# A minibinder for an anti-sigma factor antagonist

The target is an anti-sigma factor antagonist from Pseudonocardiaceae.

Target sequence: MVAAPDFLDPPGDLLRIRRELADGAVVLRVAGDVDLSTAGKLSEQLRGARDFVVPPAPVIADLDEVEFLGSAGLMALVQENEACRQRGLTLRIVSSSRLVVRAISVAGLAEVLPVLPTVQAALTMT

Starting binder sequence: MSEEEAVIEFLRILRKAAENSRNSDDARRKYVEYLKEQFEKFASSDNPFFRATGKAYADASPEDLAERFDVLAEMAERDLEVLERRERR

Co-folded model of the target and the binder:
Amino acid sequence: MVAAPDFLDPPGDLLRIRRELADGAVVLRVAGDVDLSTAGKLSEQLRGARDFVVPPAPVIADLDEVEFLGSAGLMALVQENEACRQRGLTLRIVSSSRLVVRAISVAGLAEVLPVLPTVQAALTMT
Amino acid sequence: MSEEEAVIEFLRILRKAAENSRNSDDARRKYVEYLKEQFEKFASSDNPFFRATGKAYADASPEDLAERFDVLAEMAERDLEVLERRERR
């Protein structure tokens, strides 16, 4: 088992991202606020994960610990979803939170960014 | 215009439209129409976020749009407060 770095971000940041490897997939555990000041950090981590995986392994963004998801964060997710699609890669979004599901829904993005309830579901989807 | 500048402009449009829509039904109807026009303008861009949101909003009822726009405006206010703190530094 390859040990992932404990944290990619310093303590005290509004956005904290932990990277885990599972069955060739990269799982990004995202916690805190995804807003104008932090969305760039999310984009960089998604791009790094995208550059690491080999199809059919997905990139998984686990947003279950996200406390705020603003328009900047939604744009970052949509843009990286498109980048993955263009490269034959898959981005999967995980959350059981009404906050994340509602933010995606009110922006009209539910079909573009389908949300799965758990990382396990994201790992086993075909 | 950069992607970040486009996001900031979009957020400012949402906030200003919501501020202007308060306190009358006529202003609120104009708010929904105005934002729909803004989304249509952005839907022709290469930005996949605006393309997807524009398509989704074309199919929604006016009541659904008003509710969605109110939530988006609340989200925009929080995003813009972050920017405004940064500018005050």

Every structure and binding outcome described here comes from computation, not measurement.

## The binder's helices along the target surface

Variant V71I+R78K, modelled against the target, shows essentially no change in affinity. Both positions lie on binder helix 4. Val71 rests against target Val106, and the larger isoleucine keeps that contact while also reaching Arg102. Binder Arg78 forms a salt bridge with target Asp33 and lies against Phe68, whereas lysine keeps only the Phe68 contact. The gain and loss may offset each other, or both may be minor. The starting design remains the current lead.

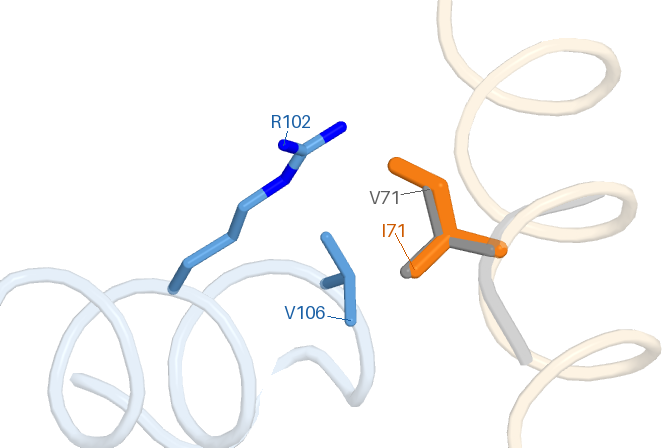
V71I beside target Arg102 and Val106, with the old side chain in gray, the new one in orange and target residues in blue. Each close-up shows one of several predicted models, with close polar atoms joined by dashes; the description keeps to bonds found in a majority of the models.

In the F10T+F49E variant, the predicted interaction with the target is greatly weakened. Binder Phe10, on helix 1, only grazes target Ser71, but Phe49, on helix 3, sits among the target's Leu74, Met75, Val78 and Leu109. The variant cannot be placed reliably on the target, so there are no new contacts to inspect. Burying a charged glutamate among nonpolar side chains is costly, which makes F49E the likelier cause, although the pair does not isolate it.

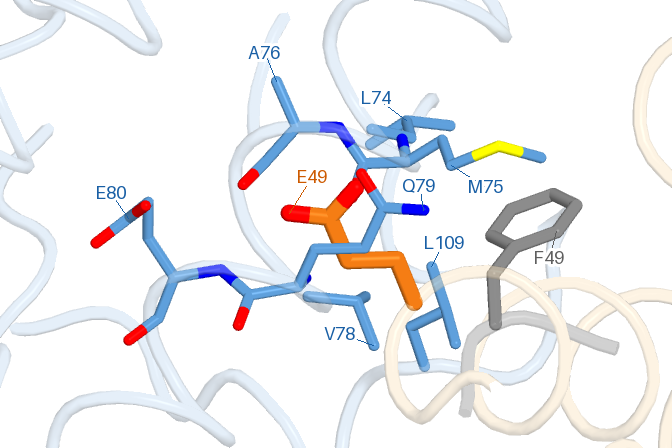
F49E, with the variant laid onto the earlier design's pose, near target Leu74, Met75, Val78 and Leu109.

With E3R+D79N, the binder is expected to hold the target much more loosely. In the current lead, Glu3 on helix 1 hydrogen-bonds to target Gln79. Binder Asp79, on helix 4, nestles against target Asp35 and Leu36 and hydrogen-bonds to the backbone of Leu36 and Ser71. A carboxylate is well suited to accepting bonds from backbone NH groups, and asparagine trades one of its oxygens for a donor. That change, the charge reversal at position 3, or both could explain why no dependable binding geometry emerges.

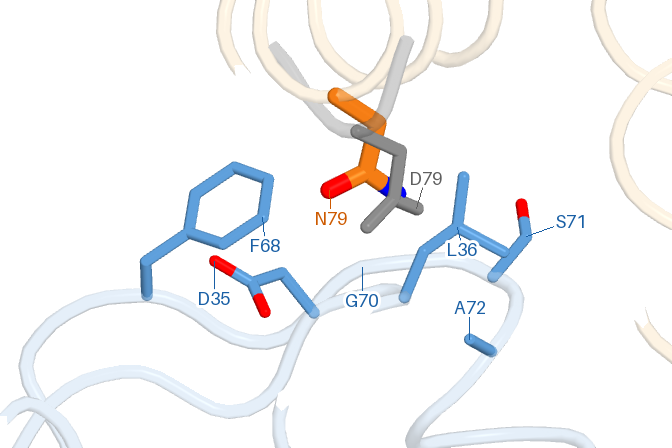
D79N with target Asp35, Leu36, Gly70, Ser71 and Ala72.

## Around the binder's Arg78 and Arg68

L11Y+R78Q disfavors binding in the model. On binder helix 1, Leu11 touches target Leu36, while the replacement tyrosine contacts Ser71 instead. Gln78 stays against target Phe68 but, being neutral, cannot form the salt bridge with Asp33. Binder Val82 and Leu83 pick up contact with Leu36, and binder Thr53 loses its contact with target Ala107. Since the lysine variant also lacks the salt bridge without a predicted penalty, that loss alone is an incomplete explanation. The missing positive charge or the bulky tyrosine may matter.

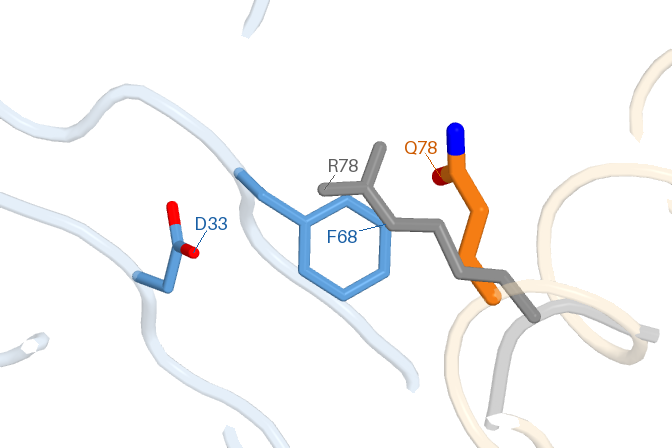
R78Q beside target Asp33 and Phe68.

On this prediction, N47R+R78H would make binding weaker. Asn47, in the binder loop before helix 3, brushes target Met75 and Gln79, and arginine there finds no lasting partner. His78 retains Phe68 but gives up the salt bridge to Asp33. Binder Pro48 and Phe49 both lose target Val78, and Thr53 loses Ala107. New contacts, including a salt bridge from binder Arg51 to target Glu82, apparently do not compensate. The results so far fit a preference for positive charge at position 78, though it is never changed alone.

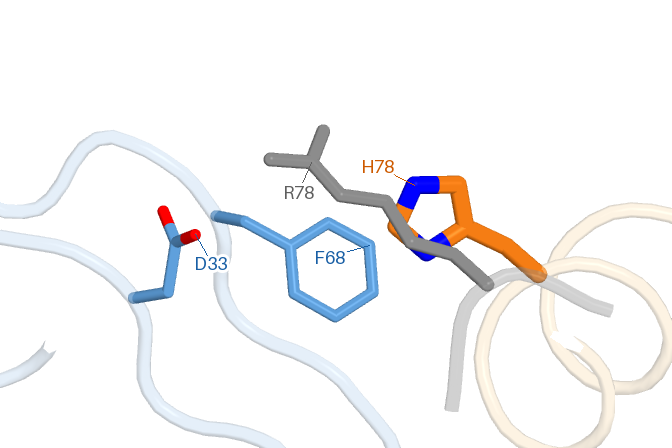
R78H beside target Asp33 and Phe68.

Variant E67N+R68Y shows a computed loss in affinity. Both residues belong to binder helix 4. Position 67 has no persistent contact with the target before or after, and Tyr68 lies against target Val106 just as Arg68 does. The contacts do not explain the loss.

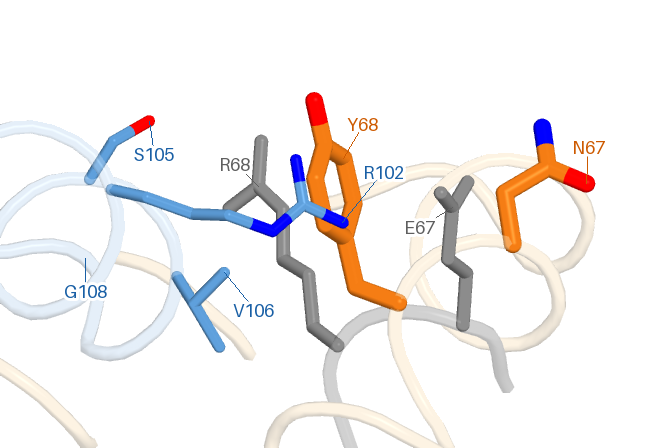
R68Y+E67N near target Arg102, Ser105, Val106 and Gly108.

In the R68K variant, the modelled interaction is preserved. Lysine, like arginine, offers target Val106 a long aliphatic stem ending in a positive charge, so either seems adequate here. Elsewhere, binder Thr53 exchanges its packing against Ala107 and Leu109 for a hydrogen bond to the Ala107 backbone, and binder Pro48 loses target Glu82. With no clear gain, the starting design is still the current lead.

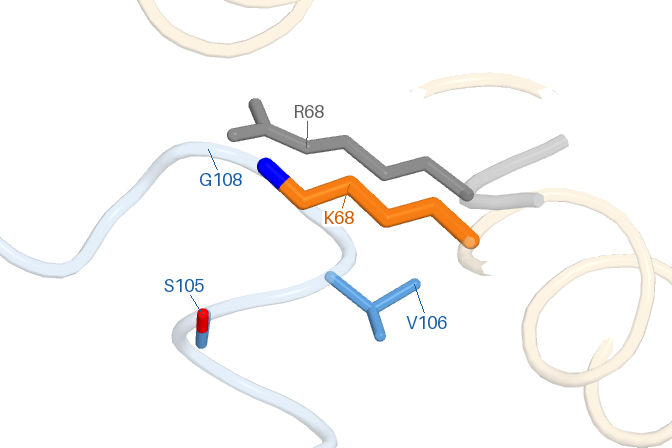
R68K near target Ser105, Val106 and Gly108.

## The ends of the binder's helices

With N47L+P48Y, the binder is predicted to bind more loosely. Asn47 makes only glancing contact, but Pro48, at the start of binder helix 3, fits against target Val78, Gln79 and Glu82. The variant's position on the target is uncertain, so any explanation is tentative. Asparagine often caps a helix and proline suits its first turn, and replacing both may disturb the segment that presents binder Phe49. Tyrosine may also be too large for the site.

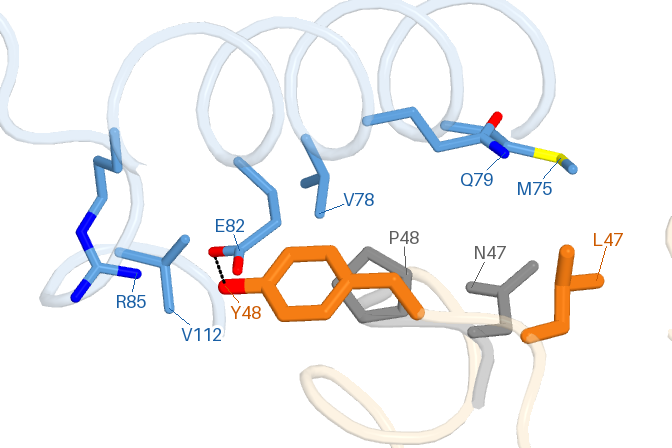
P48Y+N47L near target Met75, Val78, Gln79 and Glu82.

D79S+V82Y, toward the end of binder helix 4, strongly disfavors predicted binding. Serine is shorter than Asp79 and uncharged, so it probably cannot reproduce the hydrogen bonds to the target backbone at Leu36 and Ser71. Tyrosine adds a large ring where the compact Val82 meets target Asp35 and Ser37. The model settles on no trustworthy arrangement, and either substitution could be responsible.

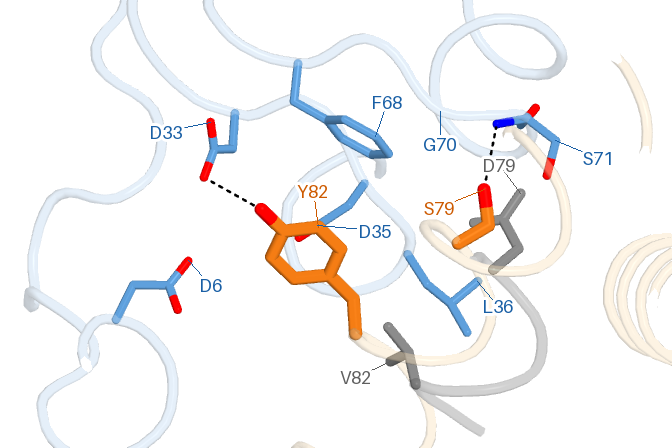
D79S+V82Y with target Asp33, Asp35, Leu36, Gly70 and Ser71.

On this prediction, E3K+F50I would make binding much weaker. The substitutions alter binder Glu3, the hydrogen-bond partner of target Gln79, and binder Phe50, which leans on target Met75 from helix 3. Again the complex is too uncertain to read. Both variants with a positive residue at position 3 fare badly, but each has a second substitution, and here the loss of an aromatic ring beside Met75 is an equally plausible cause.

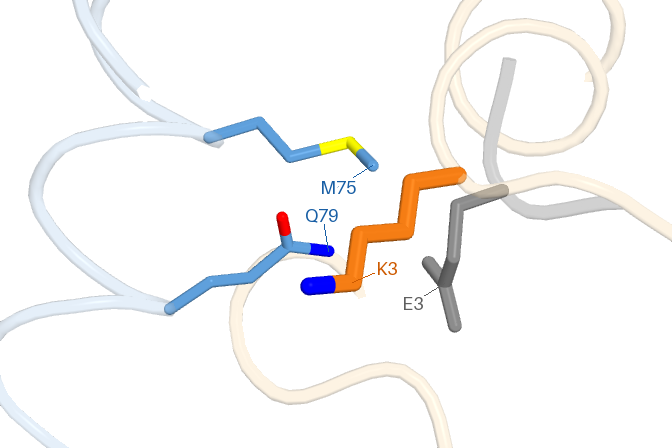
E3K near target Met75 and Gln79.

## The center and rim of the interface

Variant M75I shows a large predicted gain in affinity. This is the binder's Met75, on helix 4, which contacts target Gly70. Isoleucine keeps Gly70 and adds target Phe68, while binder Thr53 swaps its packing against Ala107 and Leu109 for a hydrogen bond to the Ala107 backbone. The same Thr53 shift accompanies the neutral R68K, so the gain more likely arises at position 75 itself. Glycine leaves room for a close approach, and a branched, less flexible side chain may fill that space better than methionine. This variant becomes the current lead.

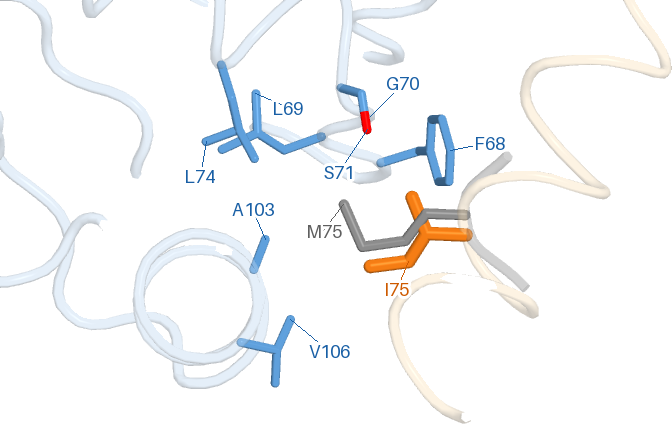
M75I among target Phe68, Leu69, Gly70, Leu74, Ala103 and Val106.

In the F49R variant, the computed interaction is greatly weakened. No reliable complex is found once arginine replaces the binder ring that lies among target Leu74, Met75, Val78 and Leu109. This time the substitution stands alone. Together with F49E, it suggests that this hydrophobic patch accepts neither sign of charge.

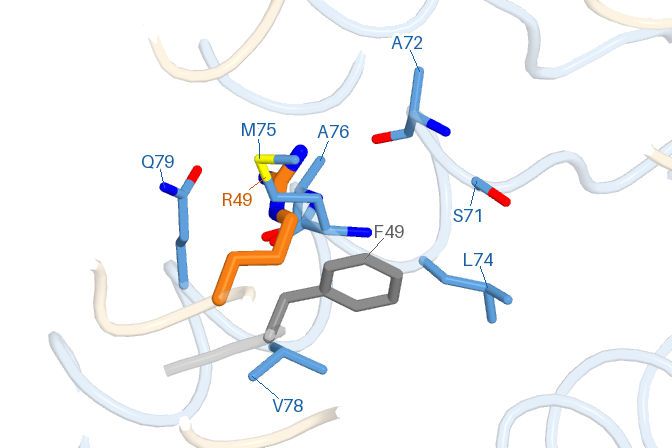
F49R, with the variant laid onto the earlier design's pose, near target Leu74, Met75, Val78 and Gln79.

With E3P, the binder is expected to bind far more loosely. Proline touches target Met75 but has no polar side chain to maintain the hydrogen bond to Gln79. Distant contacts change too: binder Ile75 loses Phe68, Leu72 loses Ala107 and Val82 loses Ser37, which instead hydrogen-bonds to binder Arg86. Position 3 therefore matters on its own, perhaps because its hydrogen bond helps set how the whole binder sits, or because proline alters the start of helix 1.

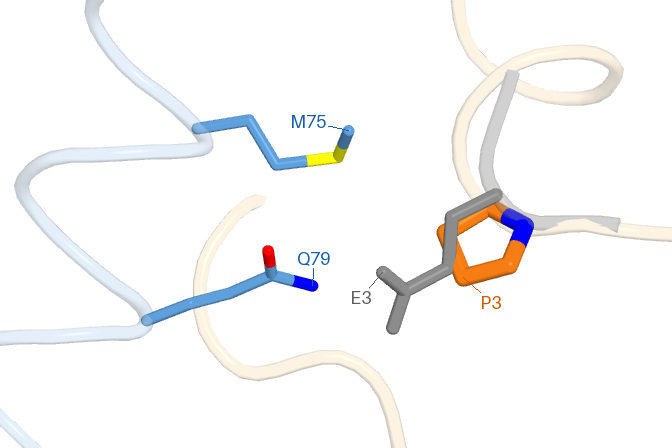
E3P near target Met75 and Gln79.

F10L+V82R strongly disfavors binding in the model. Leu10 gives up the contact that binder Phe10 makes with target Ser71 in the current lead. Arg82 forms salt bridges with target Asp33 and Asp35 and reaches Phe68, but it leaves Ser37. Meanwhile, binder Arg78 loses its own salt bridge to Asp33, and Leu72 loses Ala107. The two arginines may compete for the same acidic site, and the loss of Phe10 may also contribute. New salt bridges do not guarantee a better interface.

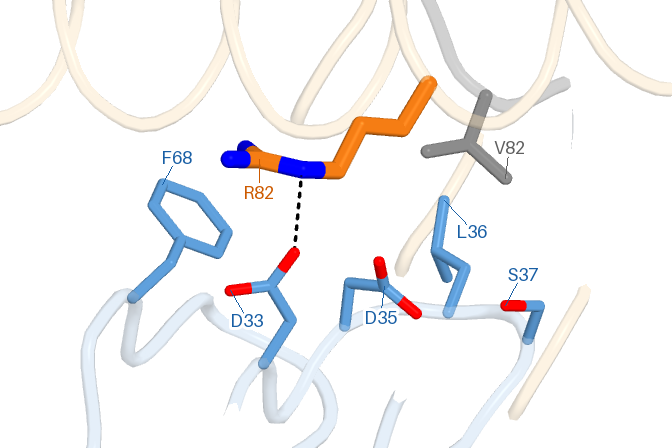
V82R with target Asp33, Asp35, Ser37 and Phe68.

## Binder helix 1 and the outer contacts

On this prediction, E3D+V7L would make binding stronger. The shorter Asp3 keeps the hydrogen bond to target Gln79 and also touches target Met75. One helical turn along, Leu7 retains the contacts of Val7 with target Ala72 and Met75 and extends to Ser71. Binder Asp79 gains a hydrogen bond to the Ala72 backbone, although Leu72 loses target Ala107. Helix 1 seems to fit more snugly while keeping its acidic group, but neither substitution can take the credit alone. Both join M75I in the current lead.

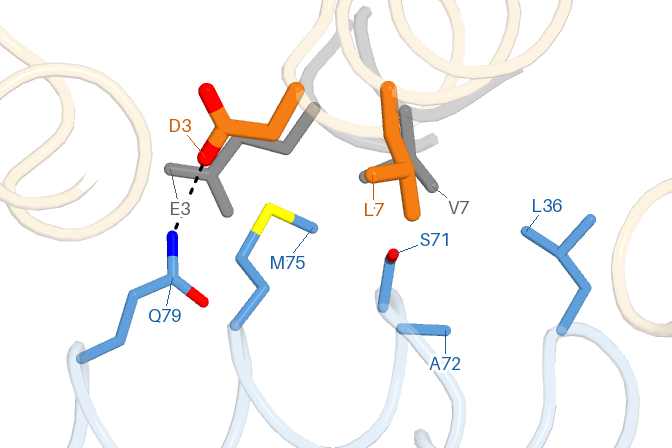
V7L+E3D with target Leu36, Ser71, Ala72, Met75 and Gln79.

Variant L14I+V82I shows no appreciable change in predicted affinity. Position 14, on binder helix 1, stays clear of the target with either side chain. In the current lead, Val82 touches target Asp35, Leu36 and Ser37. Isoleucine keeps Asp35 and Ser37, and binder Asp79 loses its bond to the Ala72 backbone. A modestly larger branched residue appears tolerable at position 82, but the pair offers no advantage and is not kept.

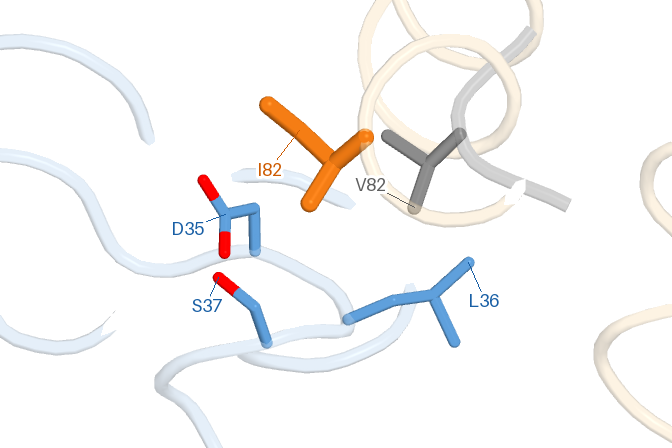
V82I beside target Asp35, Leu36 and Ser37.

In the F49M variant, the modelled interaction is greatly weakened. Methionine still reaches target Leu74, Met75 and Val78 but misses Leu109. Binder Asp79 also loses its bond to the Ala72 backbone while gaining contact with Gly70. Methionine is nonpolar, so hydrophobicity alone is apparently not enough at position 49. The patch probably needs the broad, rigid ring of phenylalanine to span it.

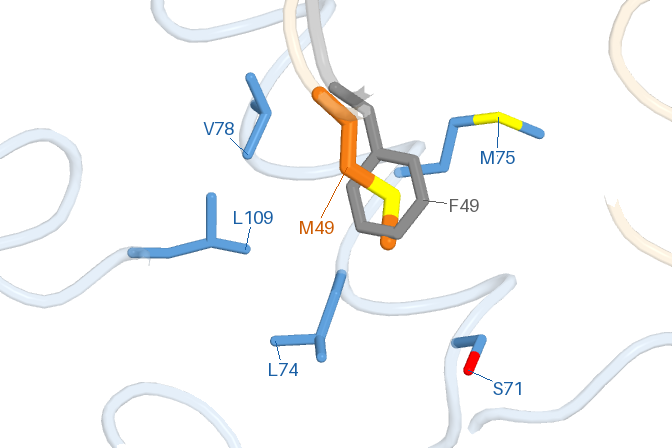
F49M among target Leu74, Met75, Val78 and Leu109.

With A56G+V82T, the binder is predicted to bind more tightly. Ala56, on binder helix 3, rests against target Gly108, which glycine only skims. Thr82 keeps target Asp35 but lets go of Leu36 and Ser37. Elsewhere, binder Thr53 trades its bond to the Ala107 backbone for contact with Leu109, Leu72 moves from Val106 to Ala107, and Asp79 gains Gly70. Removing a methyl group may let helix 3 settle differently, and threonine offers a valine-like shape better suited to a polar neighbor, but the two effects cannot be separated. Both substitutions are kept.

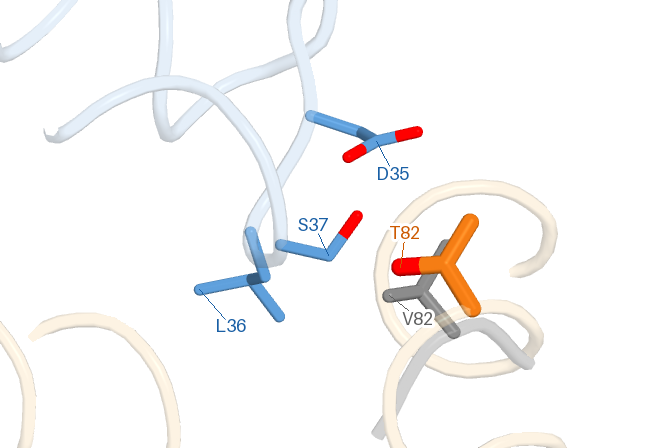
V82T beside target Asp35, Leu36 and Ser37.

## The assembled interface

The best design overall carries E3D+V7L+A56G+M75I+V82T. It is predicted to bind far better than the starting design, and its interface is modelled with confidence.

Final binder sequence: MSDEEALIEFLRILRKAAENSRNSDDARRKYVEYLKEQFEKFASSDNPFFRATGKGYADASPEDLAERFDVLAEIAERDLETLERRERR

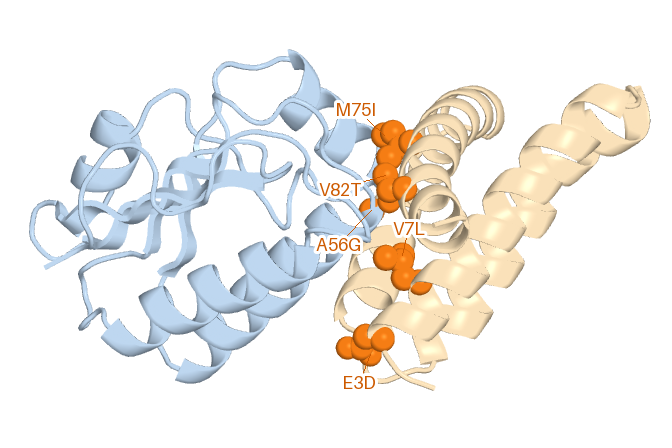
The whole final complex, with the target in pale blue, the binder in pale orange and the side chains that differ from the start as orange spheres.

## What the predictions favor against this target

The predictions favor two well-fitted hydrophobic contacts, each supported by single substitutions. Binder position 49 calls for phenylalanine across target Leu74, Met75, Val78 and Leu109, and position 75 prefers isoleucine to methionine against Phe68 and Gly70, where it also reaches Ala103 in the final model.

Around these, the favored binder has an acidic residue at position 3 for target Gln79 and an aspartate at position 79 for the backbone of Leu36, Ser71 and Ala72. Arginine or lysine appears suitable at position 68, by target Val106, and at position 78, near Asp33 and Phe68. Leu7 beside target Ala72 and Met75, Gly56 by Gly108 and a compact Thr82 by Asp35 also feature in the best design. The evidence for positions 7, 56, 78, 79 and 82 comes only from paired substitutions.

The clearest things to avoid are a charged residue or methionine at binder position 49 and proline at position 3. Paired substitutions also caution against positive charge at position 3, tyrosine or arginine at position 82, and replacing binder Phe10, Pro48, Phe50 or Asp79.